# Antibody Fv design against Weissella Veg protein

The target is the Veg protein from Weissella: MPLELNEIKQQLDDHLGQQITLVTHESRHRTIEHQAIVRETFPAVFVLDLEQTGHEFDRASFSYTDILTENIEITFS

The starting Fv, with heavy chain (HC) and light chain (LC) each numbered sequentially, is: VH: EVQLVESGGGLVQPGGSLRLSCAASGFTISSYIMHWVRQSPGKGLEWVARINISFNLKRYADSVKGRFTISADTSKNTAYLQMNSLRAEDTAIYYCSRSDRQLRRTPAYWGQGTLVTVSS VL: DIQMTQSPILLSASVGDRVTITCRASQDIDDDLAWYQQRTNGSPRLLIYSADDLASGVPSRFSGSRSGTDFTLTISSLQPEDIADYYCQQYYSETRTFGAGTKVEIK

In silico complex, binder last:
């Protein structure tokens, strides 16, 4: 477990400042695709700037466990 | 058009090895979770392995852990299943499959399968 | 591993009949349940995902439902092309588990 989380963090570290695609599940039957920028990575969580209409960004944070369990999905370009 | 084509099946002795290939077209495999699922007359469908290519996250069924390795080569748009220490119970048709993000990560597109026979 | 108990093993019915196949999970799996159809010599085809969502291109006579850990696939009016094996599959855990399958045939 810790080794896989470190690998996830390393991939996000390698993409700091880059645009990525984030998929979230807003409800049981609703999946939303966001464009986002990897803003910061911390030991347990990471922060994305989610692109909104009009080129504004909302800041959101997630745990590396959220990727491991596939509660969210991230695709690198 | 999404297509998946499995290859590399054949006859092999117990204890032997095979590598299966899943050539993908119509999409980029690094953007999806790829699966291997096998089917035998005695067990029906049995999930074998999956890979999240972006994060190199791999998961295996207990029956194959330590013997099988899932991998991908994004430059060839191809997923692989390396099967070592094969046993008679590994005899099956092996399908590769792609998840769809809109369909909650369940296998949605399937290839035609490739037959693996493990026999003395 | 999460066990998926599927019944019946064999279902014989007439064209036009309403048929029901059930699948019970050994633990709570939320709605992370799919149904697959496999015709003779064919690959599996996704019919239902998220317990009750119809996959694209699947006829509306197919439907899914959930009550707790009991899941049901229903064909409202059986057609000759529905002769196939049907499998449930959980995708709640990191591993996946299929039910043992149900063979549907026409009398």
């Amino acid at each position: 477990m810790p080794l896989e989380l470190n690998e996830i963090k390393q991939q996000l570290d390698d993409h700091l400042g880059q645009q990525i695609t984030l998929v979230t599940h807003e409800s049981r039957h609703r999946t939303i695709e966001h464009q986002a920028i990897v803003r910061e990575t911390f030991p347990a969580v990471f922060v994305l700037d989610l692109e909104q209409t009009g080129h504004e960004f909302d800041r959101a944070s997630f745990s590396y466990t959220d990727i491991l369990t596939e509660n969210i999905e991230i695709t690198f370009s | 058009e999404v297509q998946l084509v499995e290859s590399g099946g054949g006859l092999v002795q117990p204890g032997g090895s095979l590598r299966l290939s899943c050539a993908a077209s119509g999409f980029t495999i690094s953007s999806y979770i790829m699966h291997w699922v096998r089917q035998s007359p005695g067990k029906g469908l049995e999930w074998v392995a999956r890979i999240n290519i972006s994060f190199n996250l791999k998961r295996y069924a207990d029956s194959v852990k330590g013997r099988f390795t899932i991998s991908a080569d994004t430059s060839k748009n191809t997923a692989y299943l390396q099967m070592n220490s094969l046993r008679a119970e590994d005899t099956a048709i092996y399908y590769c499959s792609r998840s769809d993000r809109q369909l909650r990560r369940t296998p949605a597109y399937w290839g035609q399968g490739t037959l693996v026979t493990v026999s003395s | 591993d999460i066990q998926m108990t599927q019944s019946p093993i064999l279902l014989s019915a007439s064209v036009g009949d309403r048929v029901t196949i059930t699948c019970r999970a050994s633990q709570d799996i939320d709605d992370d349940l799919a149904w697959y159809q496999q015709r003779t010599n064919g690959s599996p085809r996704l019919l239902i995902y998220s317990a009750d969502d119809l996959a694209s291109g699947v006829p509306s006579r197919f439907s899914g439902s959930r009550s707790g850990t009991d899941f049901t696939l229903t064909i409202s009016s059986l057609q000759p092309e529905d002769i196939a094996d049907y499998y449930c599959q959980q995708y709640y855990s990191e591993t996946r588990t299929f039910g043992a399958g149900t063979k549907v045939e026409i009398k």

All structures and binding effects here are computed, not measured, and may be mistaken.

Step 1. HC Phe55Trp + HC Arg105Lys + LC Asp31Thr is tried on the starting design, the first reference. Phe55, in CDR-H2, lies against target Ile8, Gln11, Ile67, Ile74 and Phe76. Arg105, in CDR-H3, touches target Glu73 and engages Glu70 through a salt bridge and a backbone hydrogen bond, while Asp31, in CDR-L1, pairs with target Arg28. Predicted affinity decreases. The variant has no reliable docked structure, so any explanation is inference: tryptophan may crowd the hydrophobic patch, lysine offers fewer hydrogen bonds than arginine, and threonine cannot form the salt bridge.

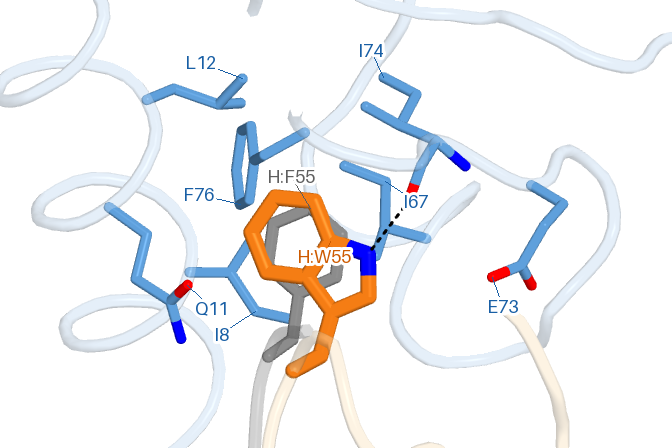
HC Phe55Trp near target Ile8, Ile67, Ile74 and Phe76, with the old side chain in gray, the new one in orange and target residues in blue. Here and below, any dashes link polar atoms that lie close in one sampled model; a bond that most other predictions lack is treated as absent in the text.

Step 2. HC Phe55Tyr + LC Asp31Glu adds a hydroxyl to the ring on the hydrophobic patch and lengthens the partner of target Arg28. The modelled interface deteriorates sharply, and the binding mode becomes uncertain. Both replacements look conservative, but a hydroxyl is costly to bury among nonpolar groups, and a longer acid may misplace its charge. Either could be responsible.

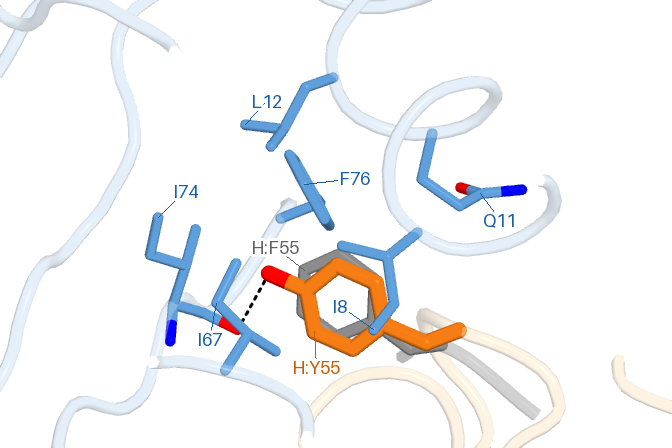
HC Phe55Tyr among target Ile8, Gln11, Leu12, Ile67, Ile74 and Phe76.

Step 3. In HC Ser54Asp + HC Phe55Asp + LC Glu94Asp, the serine rests on target Phe76, the phenylalanine covers the hydrophobic patch, and the CDR-L3 glutamate only grazes target Leu68 and Thr69. The combination is predicted to diminish binding greatly. No trustworthy arrangement emerges, plausibly because adjacent carboxylates must shed water against a nonpolar surface while the ring's packing is lost.

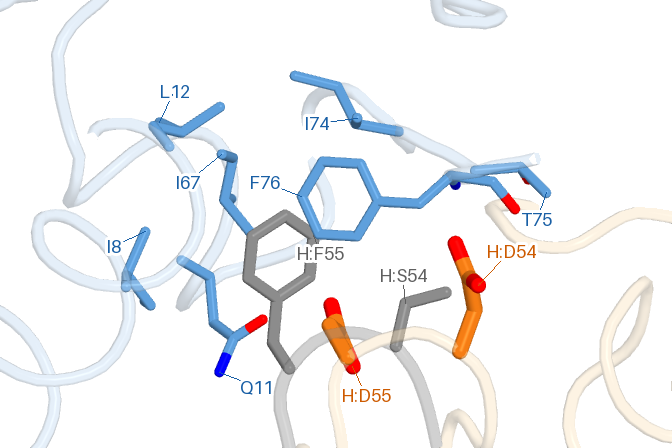
HC Ser54Asp + HC Phe55Asp, superimposed on the reference pose, near target Ile8, Ile67, Ile74 and Phe76.

Step 4. HC Ser54Asn + HC Arg105Leu replaces the serine beside target Phe76 and the arginine bonded to target Glu70. Predicted affinity increases, and this variant becomes the reference. Asn54 keeps the Phe76 contact and adds a hydrogen bond to the backbone of target Ile74, probably because its amide reaches farther than a serine hydroxyl. Leu105 gives up the polar bonds but still lies against target Glu70 and Glu73. Elsewhere, HC Arg101 gains a salt bridge to target Glu33. The new backbone bond is an appealing explanation, although the two replacements are not separated.

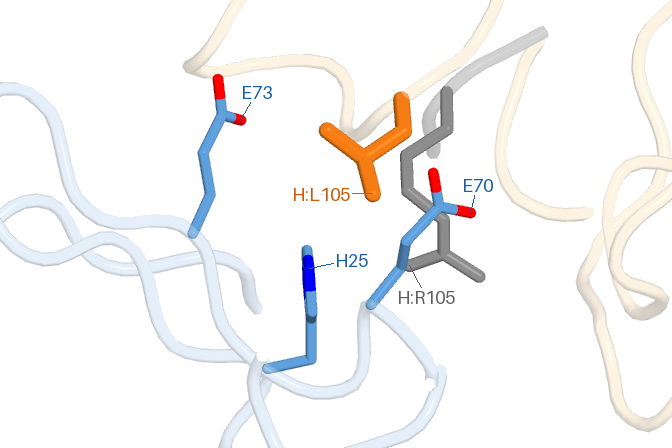
HC Arg105Leu beside target His25, Glu70 and Glu73.

Step 5. HC Ile33Tyr + HC Gln102Glu + LC Glu94Thr alters three peripheral positions. In the current reference, Ile33 in CDR-H1 and Glu94 have no persistent target contact, and Gln102 in CDR-H3 just brushes target Thr31. Predicted affinity is essentially unchanged, so the reference stays. Tyr33 reaches target Glu70, Thr94 settles against target Thr69 and Glu70, and Glu102 remains marginal. The added contacts may be worth little here, or the new acid may offset them.

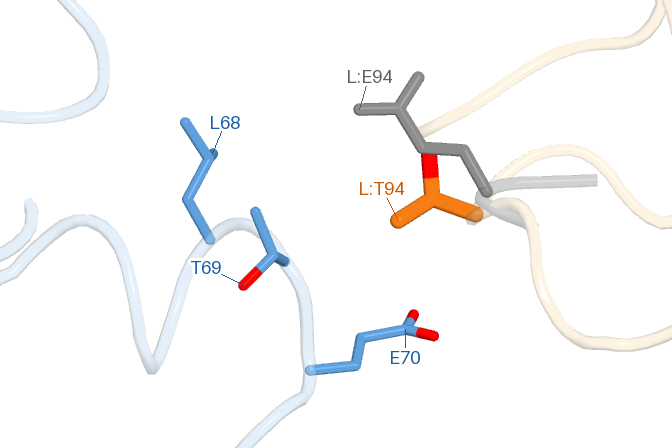
LC Glu94Thr near target Leu68, Thr69 and Glu70.

Step 6. HC Leu57Val + LC Glu94Thr shortens a CDR-H2 leucine that touches target Glu4, Ile8 and Leu68, and again replaces the unengaged LC glutamate. The pair is predicted to destabilize the complex. Thr94 meets Thr69 and Glu70 as before, but Val57 no longer reaches Glu4. HC Arg101 also loses its contact with target Val23, while HC Asn56 picks up target Glu7. Valine is probably too short to cover the helical surface that leucine spans.

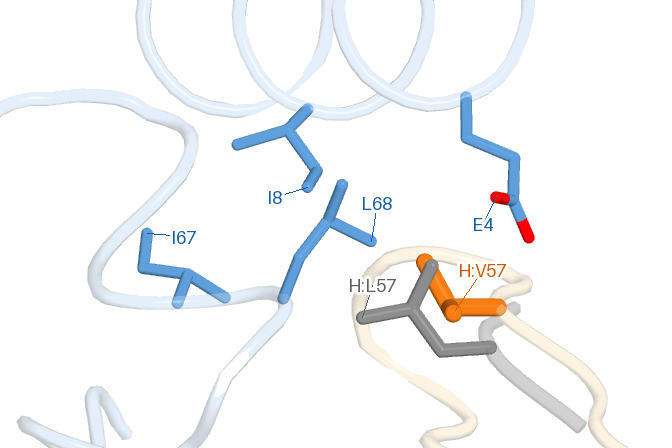
HC Leu57Val beside target Glu4, Ile8, Ile67 and Leu68.

Step 7. HC Asn54His + HC Leu105Glu changes the amide bonded to the target Ile74 backbone and the leucine lying on target Glu70 and Glu73. A large decrease in affinity is predicted, with no dependable placement of the Fv. A glutamate facing these acids would be expected to repel them, and the bulkier histidine may not reproduce asparagine's hydrogen-bond geometry.

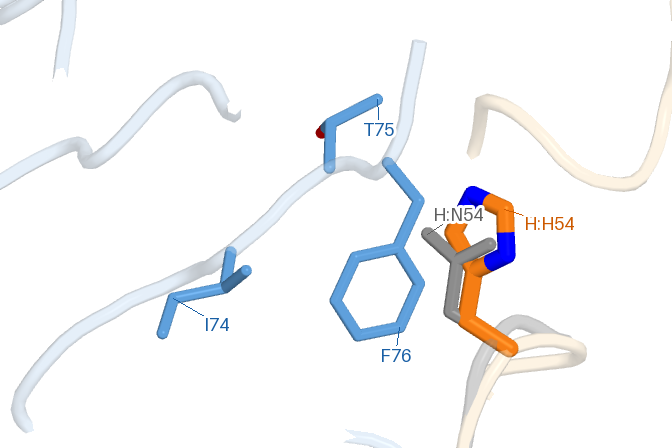
HC Asn54His near target Ile74, Thr75 and Phe76.

Step 8. HC Ile33Tyr + HC Leu57Val enlarges a residue with no lasting target contact and trims the one spanning target Glu4, Ile8 and Leu68. The modelled interface deteriorates. Tyr33 touches target Glu70, and Val57 again loses Glu4. The valine is shared with step 6, whereas both of its companions appeared in the neutral step 5, making it the likelier cause.

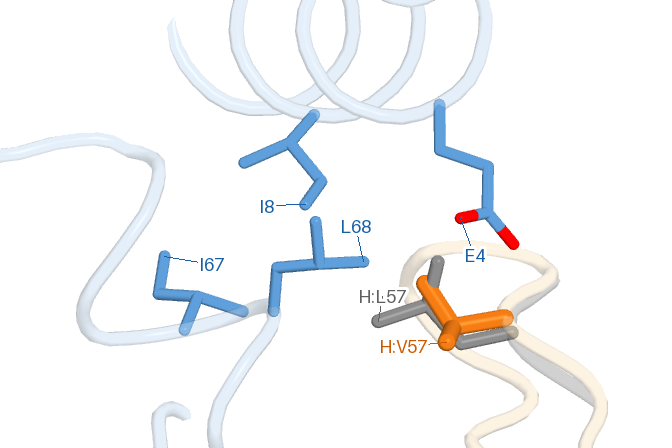
HC Leu57Val with target Glu4, Ile8, Ile67 and Leu68.

Step 9. HC Ile33Tyr + HC Leu105Arg + LC Glu94Thr replaces two residues that stand clear of the target, along with the leucine against target Glu70 and Glu73. The set is predicted to boost binding and becomes the reference, keeping HC Asn54. Tyr33 now lies on both glutamates, Arg105 regains its hydrogen bond to the Glu70 backbone, and Thr94 contacts target Thr69 and Glu70. In addition, Asn54 bonds to the backbone of target Phe76, and LC Asp52 forms a salt bridge with target Arg28. Comparison with step 5 suggests that tyrosine and threonine work best with arginine at HC 105, surrounding Glu70 with a net charge that suits it. That step also carried HC Glu102, so the comparison is imperfect.

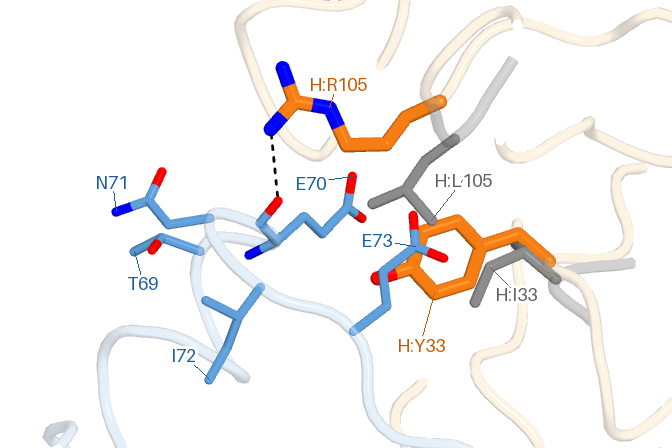
HC Ile33Tyr + HC Leu105Arg along the target segment from Thr69 to Glu73.

Step 10. HC Phe55Trp + HC Arg104Tyr + LC Thr94Asn involves the ring on the hydrophobic patch, a CDR-H3 arginine hydrogen-bonded to target His25, and the threonine against target Thr69 and Glu70. Predicted affinity decreases steeply, and the Fv shifts on the target. Trp55 adds target Leu12 and a bond to the Ile74 backbone, but Tyr104 disengages and Asn94 keeps only a glancing contact. HC Leu57 leaves target Ile8, HC Asn54 loses its Phe76 backbone bond, and HC Arg59 trades its salt bridge with target Glu4 for a bond to the Leu68 backbone. The larger ring may win local contacts by displacing its neighbours, though the other replacements could matter as much.

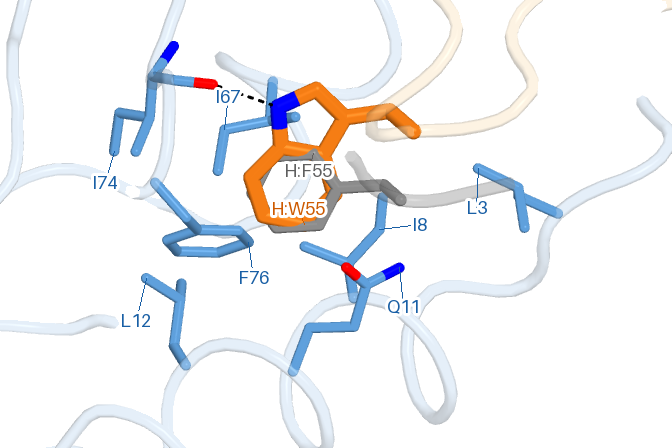
HC Phe55Trp among target Leu3, Ile8, Leu12, Ile67, Ile74 and Phe76.

Step 11. HC Tyr33Arg + HC Phe55Glu + HC Leu57Arg puts charges in place of the tyrosine on target Glu70 and Glu73 and the two hydrophobic residues around target Ile8. These replacements are predicted to destabilize the complex severely, and its geometry is left unresolved. Although the arginines could in principle find nearby acids, charging both HC 55 and HC 57 probably removes the nonpolar core of the interface.

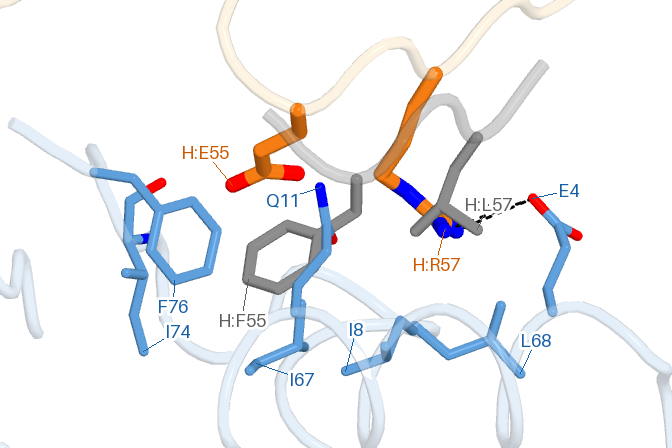
HC Phe55Glu + HC Leu57Arg near target Glu4, Ile8, Ile67, Leu68 and Phe76.

Step 12. HC Leu57Val + HC Gln102Glu changes the leucine on target Glu4, Ile8 and Leu68, plus a glutamine now out of regular contact. The pair is predicted to diminish binding. Val57 once more misses Glu4, and Glu102 only skims target Thr31. Despite a little extra packing elsewhere, the HC Asn54 bond to target Phe76 and the LC Asp52 salt bridge disappear, and LC Arg66 sits near the like-charged target Arg28. Every variant with Val57 has fared worse, which supports a need for leucine's reach.

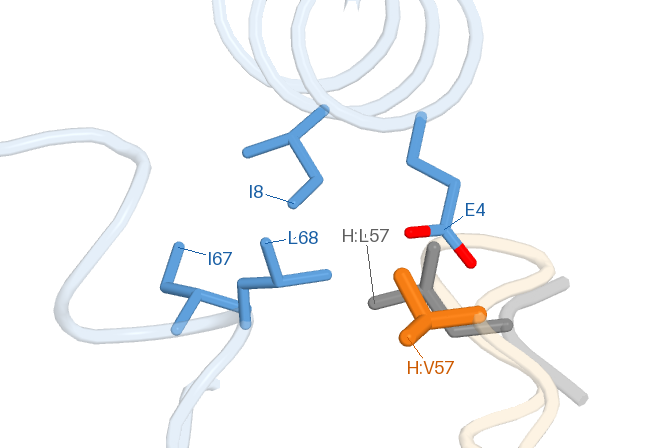
HC Leu57Val next to target Glu4, Ile8, Ile67 and Leu68.

Step 13. HC Phe55Glu + HC Arg104Asn replaces the ring on the hydrophobic patch and the partner of target His25. The modelled interface deteriorates greatly, leaving no credible docking to inspect. As in steps 3 and 11, an acid at HC 55 is probably a poor match for the isoleucines and Phe76 of the target. Asparagine may also be too short for His25.

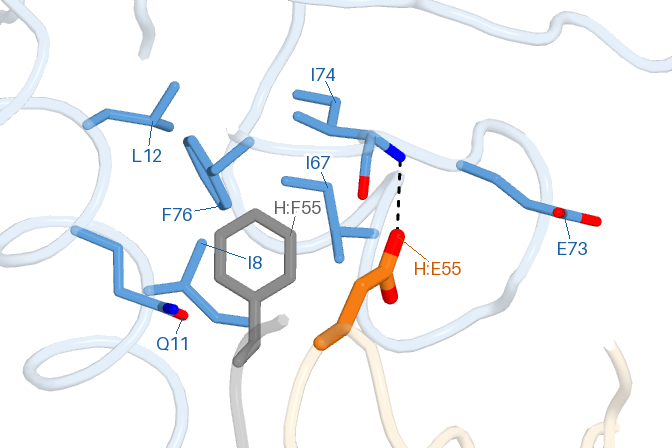
HC Phe55Glu near target Ile8, Gln11, Ile67, Glu73, Ile74 and Phe76.

Step 14. HC Asn54Ser + LC Thr94Glu restores two starting residues. The asparagine bonds to the backbone of target Ile74 and Phe76, and the threonine touches target Thr69 and Glu70. Predicted affinity decreases substantially. Ser54 still touches Phe76 but makes neither hydrogen bond, and Glu94 loses contact, perhaps repelled by Glu70. Target Arg28 also loses its bridge to LC Asp52 and has LC Arg66 close by.

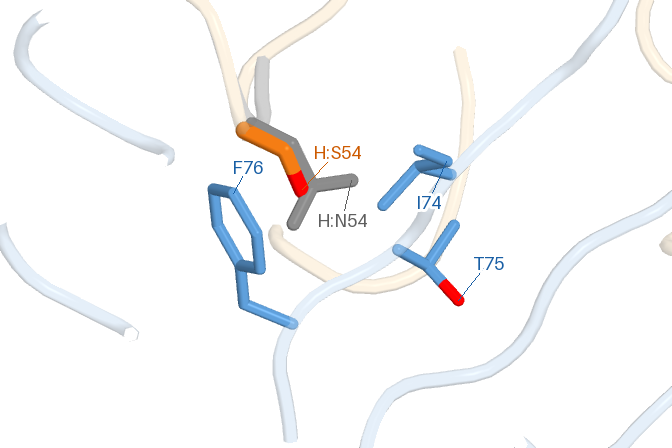
HC Asn54Ser beside target Ile74, Thr75 and Phe76.

Step 15. HC Tyr33Arg + HC Asn54Ser exchanges the ring on target Glu70 and Glu73 and the amide that holds the target backbone. The result is predicted to destabilize the complex, though less than step 14. Arg33 forms a salt bridge with Glu70 but leaves Glu73, and Ser54 again lacks the backbone bonds. Together with steps 4 and 14, this points to asparagine as valuable. Another cation may add little where Glu70 already has arginine partners.

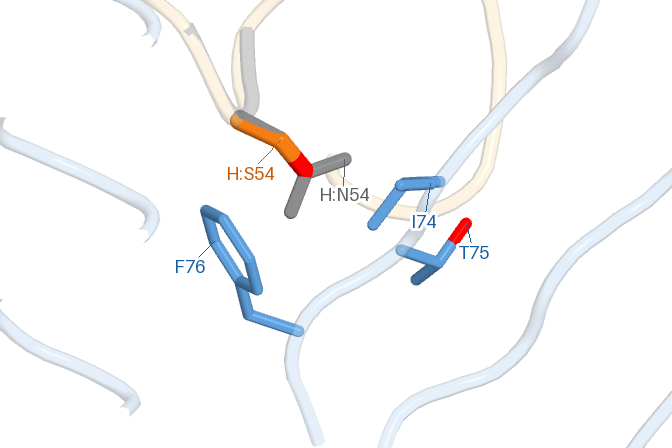
HC Asn54Ser with target Ile74, Thr75 and Phe76.

Step 16. HC Ile29Val + HC Asn52Asp changes a CDR-H1 residue away from the target and a CDR-H2 residue that only lightly touches target Ile67. The modelled interface improves, and the variant becomes the reference. Val29 remains out of contact and Asp52 remains marginal, so their contacts do not explain the gain. An effect on loop shape is possible but unproven.

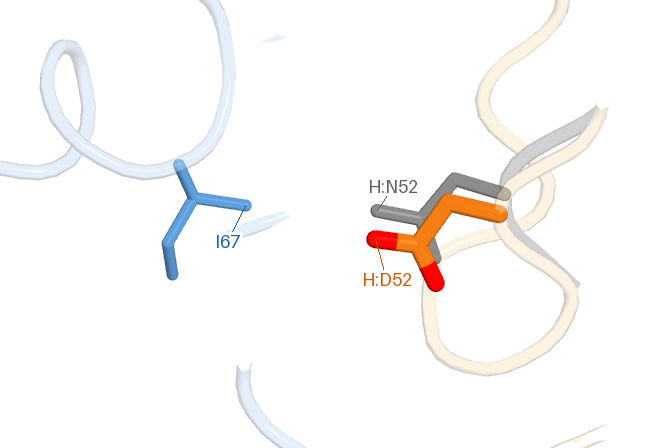
HC Asn52Asp near target Ile67.

The best design is that of step 16, with a large predicted gain over the start and a confidently modelled interface. It carries HC Ile29Val + HC Ile33Tyr + HC Asn52Asp + HC Ser54Asn + LC Glu94Thr, with HC 105 back at its original arginine.

Its sequence is: VH: EVQLVESGGGLVQPGGSLRLSCAASGFTVSSYYMHWVRQSPGKGLEWVARIDINFNLKRYADSVKGRFTISADTSKNTAYLQMNSLRAEDTAIYYCSRSDRQLRRTPAYWGQGTLVTVSS VL: DIQMTQSPILLSASVGDRVTITCRASQDIDDDLAWYQQRTNGSPRLLIYSADDLASGVPSRFSGSRSGTDFTLTISSLQPEDIADYYCQQYYSTTRTFGAGTKVEIK

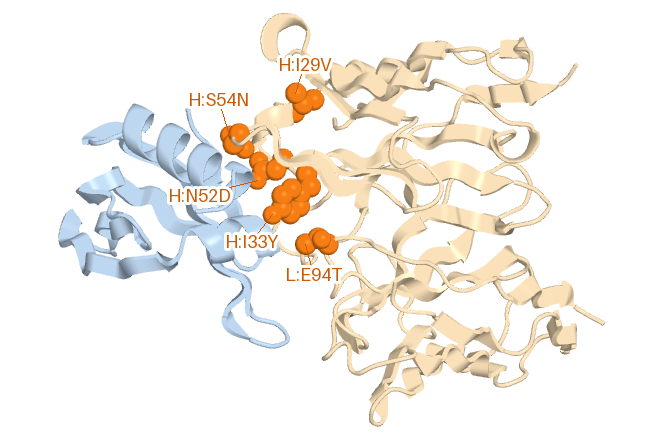
The whole final complex, with the target in pale blue, the Fv in pale orange and side chains that differ from the start as orange spheres.

The predictions favor a closely fitted hydrophobic core, with HC Phe55 on target Ile8, Ile67, Ile74 and Phe76, and HC Leu57 spanning target Glu4, Ile8 and Leu68. Beside it, they favor an amide at HC 54 that bonds to the backbone of target Ile74 and Phe76. Target Glu70 is best served by cations and neutral packing: HC Arg50, HC Arg105 and LC Arg96 supply the charge, while HC Tyr33 and LC Thr94 lie against it. Around the edge, the best model pairs HC Arg59 with target Glu4, HC Arg101 with Glu33 and Thr75, HC Arg104 with His25, LC Asp31 and Asp52 with Arg28, and LC Asp53 with His29. HC Val29 and Asp52 are favored as a pair, for unclear reasons.

Since every step combines replacements, individual preferences remain inferences. The predictions argue against a charged, hydroxylated or larger residue at HC 55, a shorter one at HC 57, serine at HC 54, loss of HC Arg104, and acids facing target Glu70 from HC 105 or LC 94.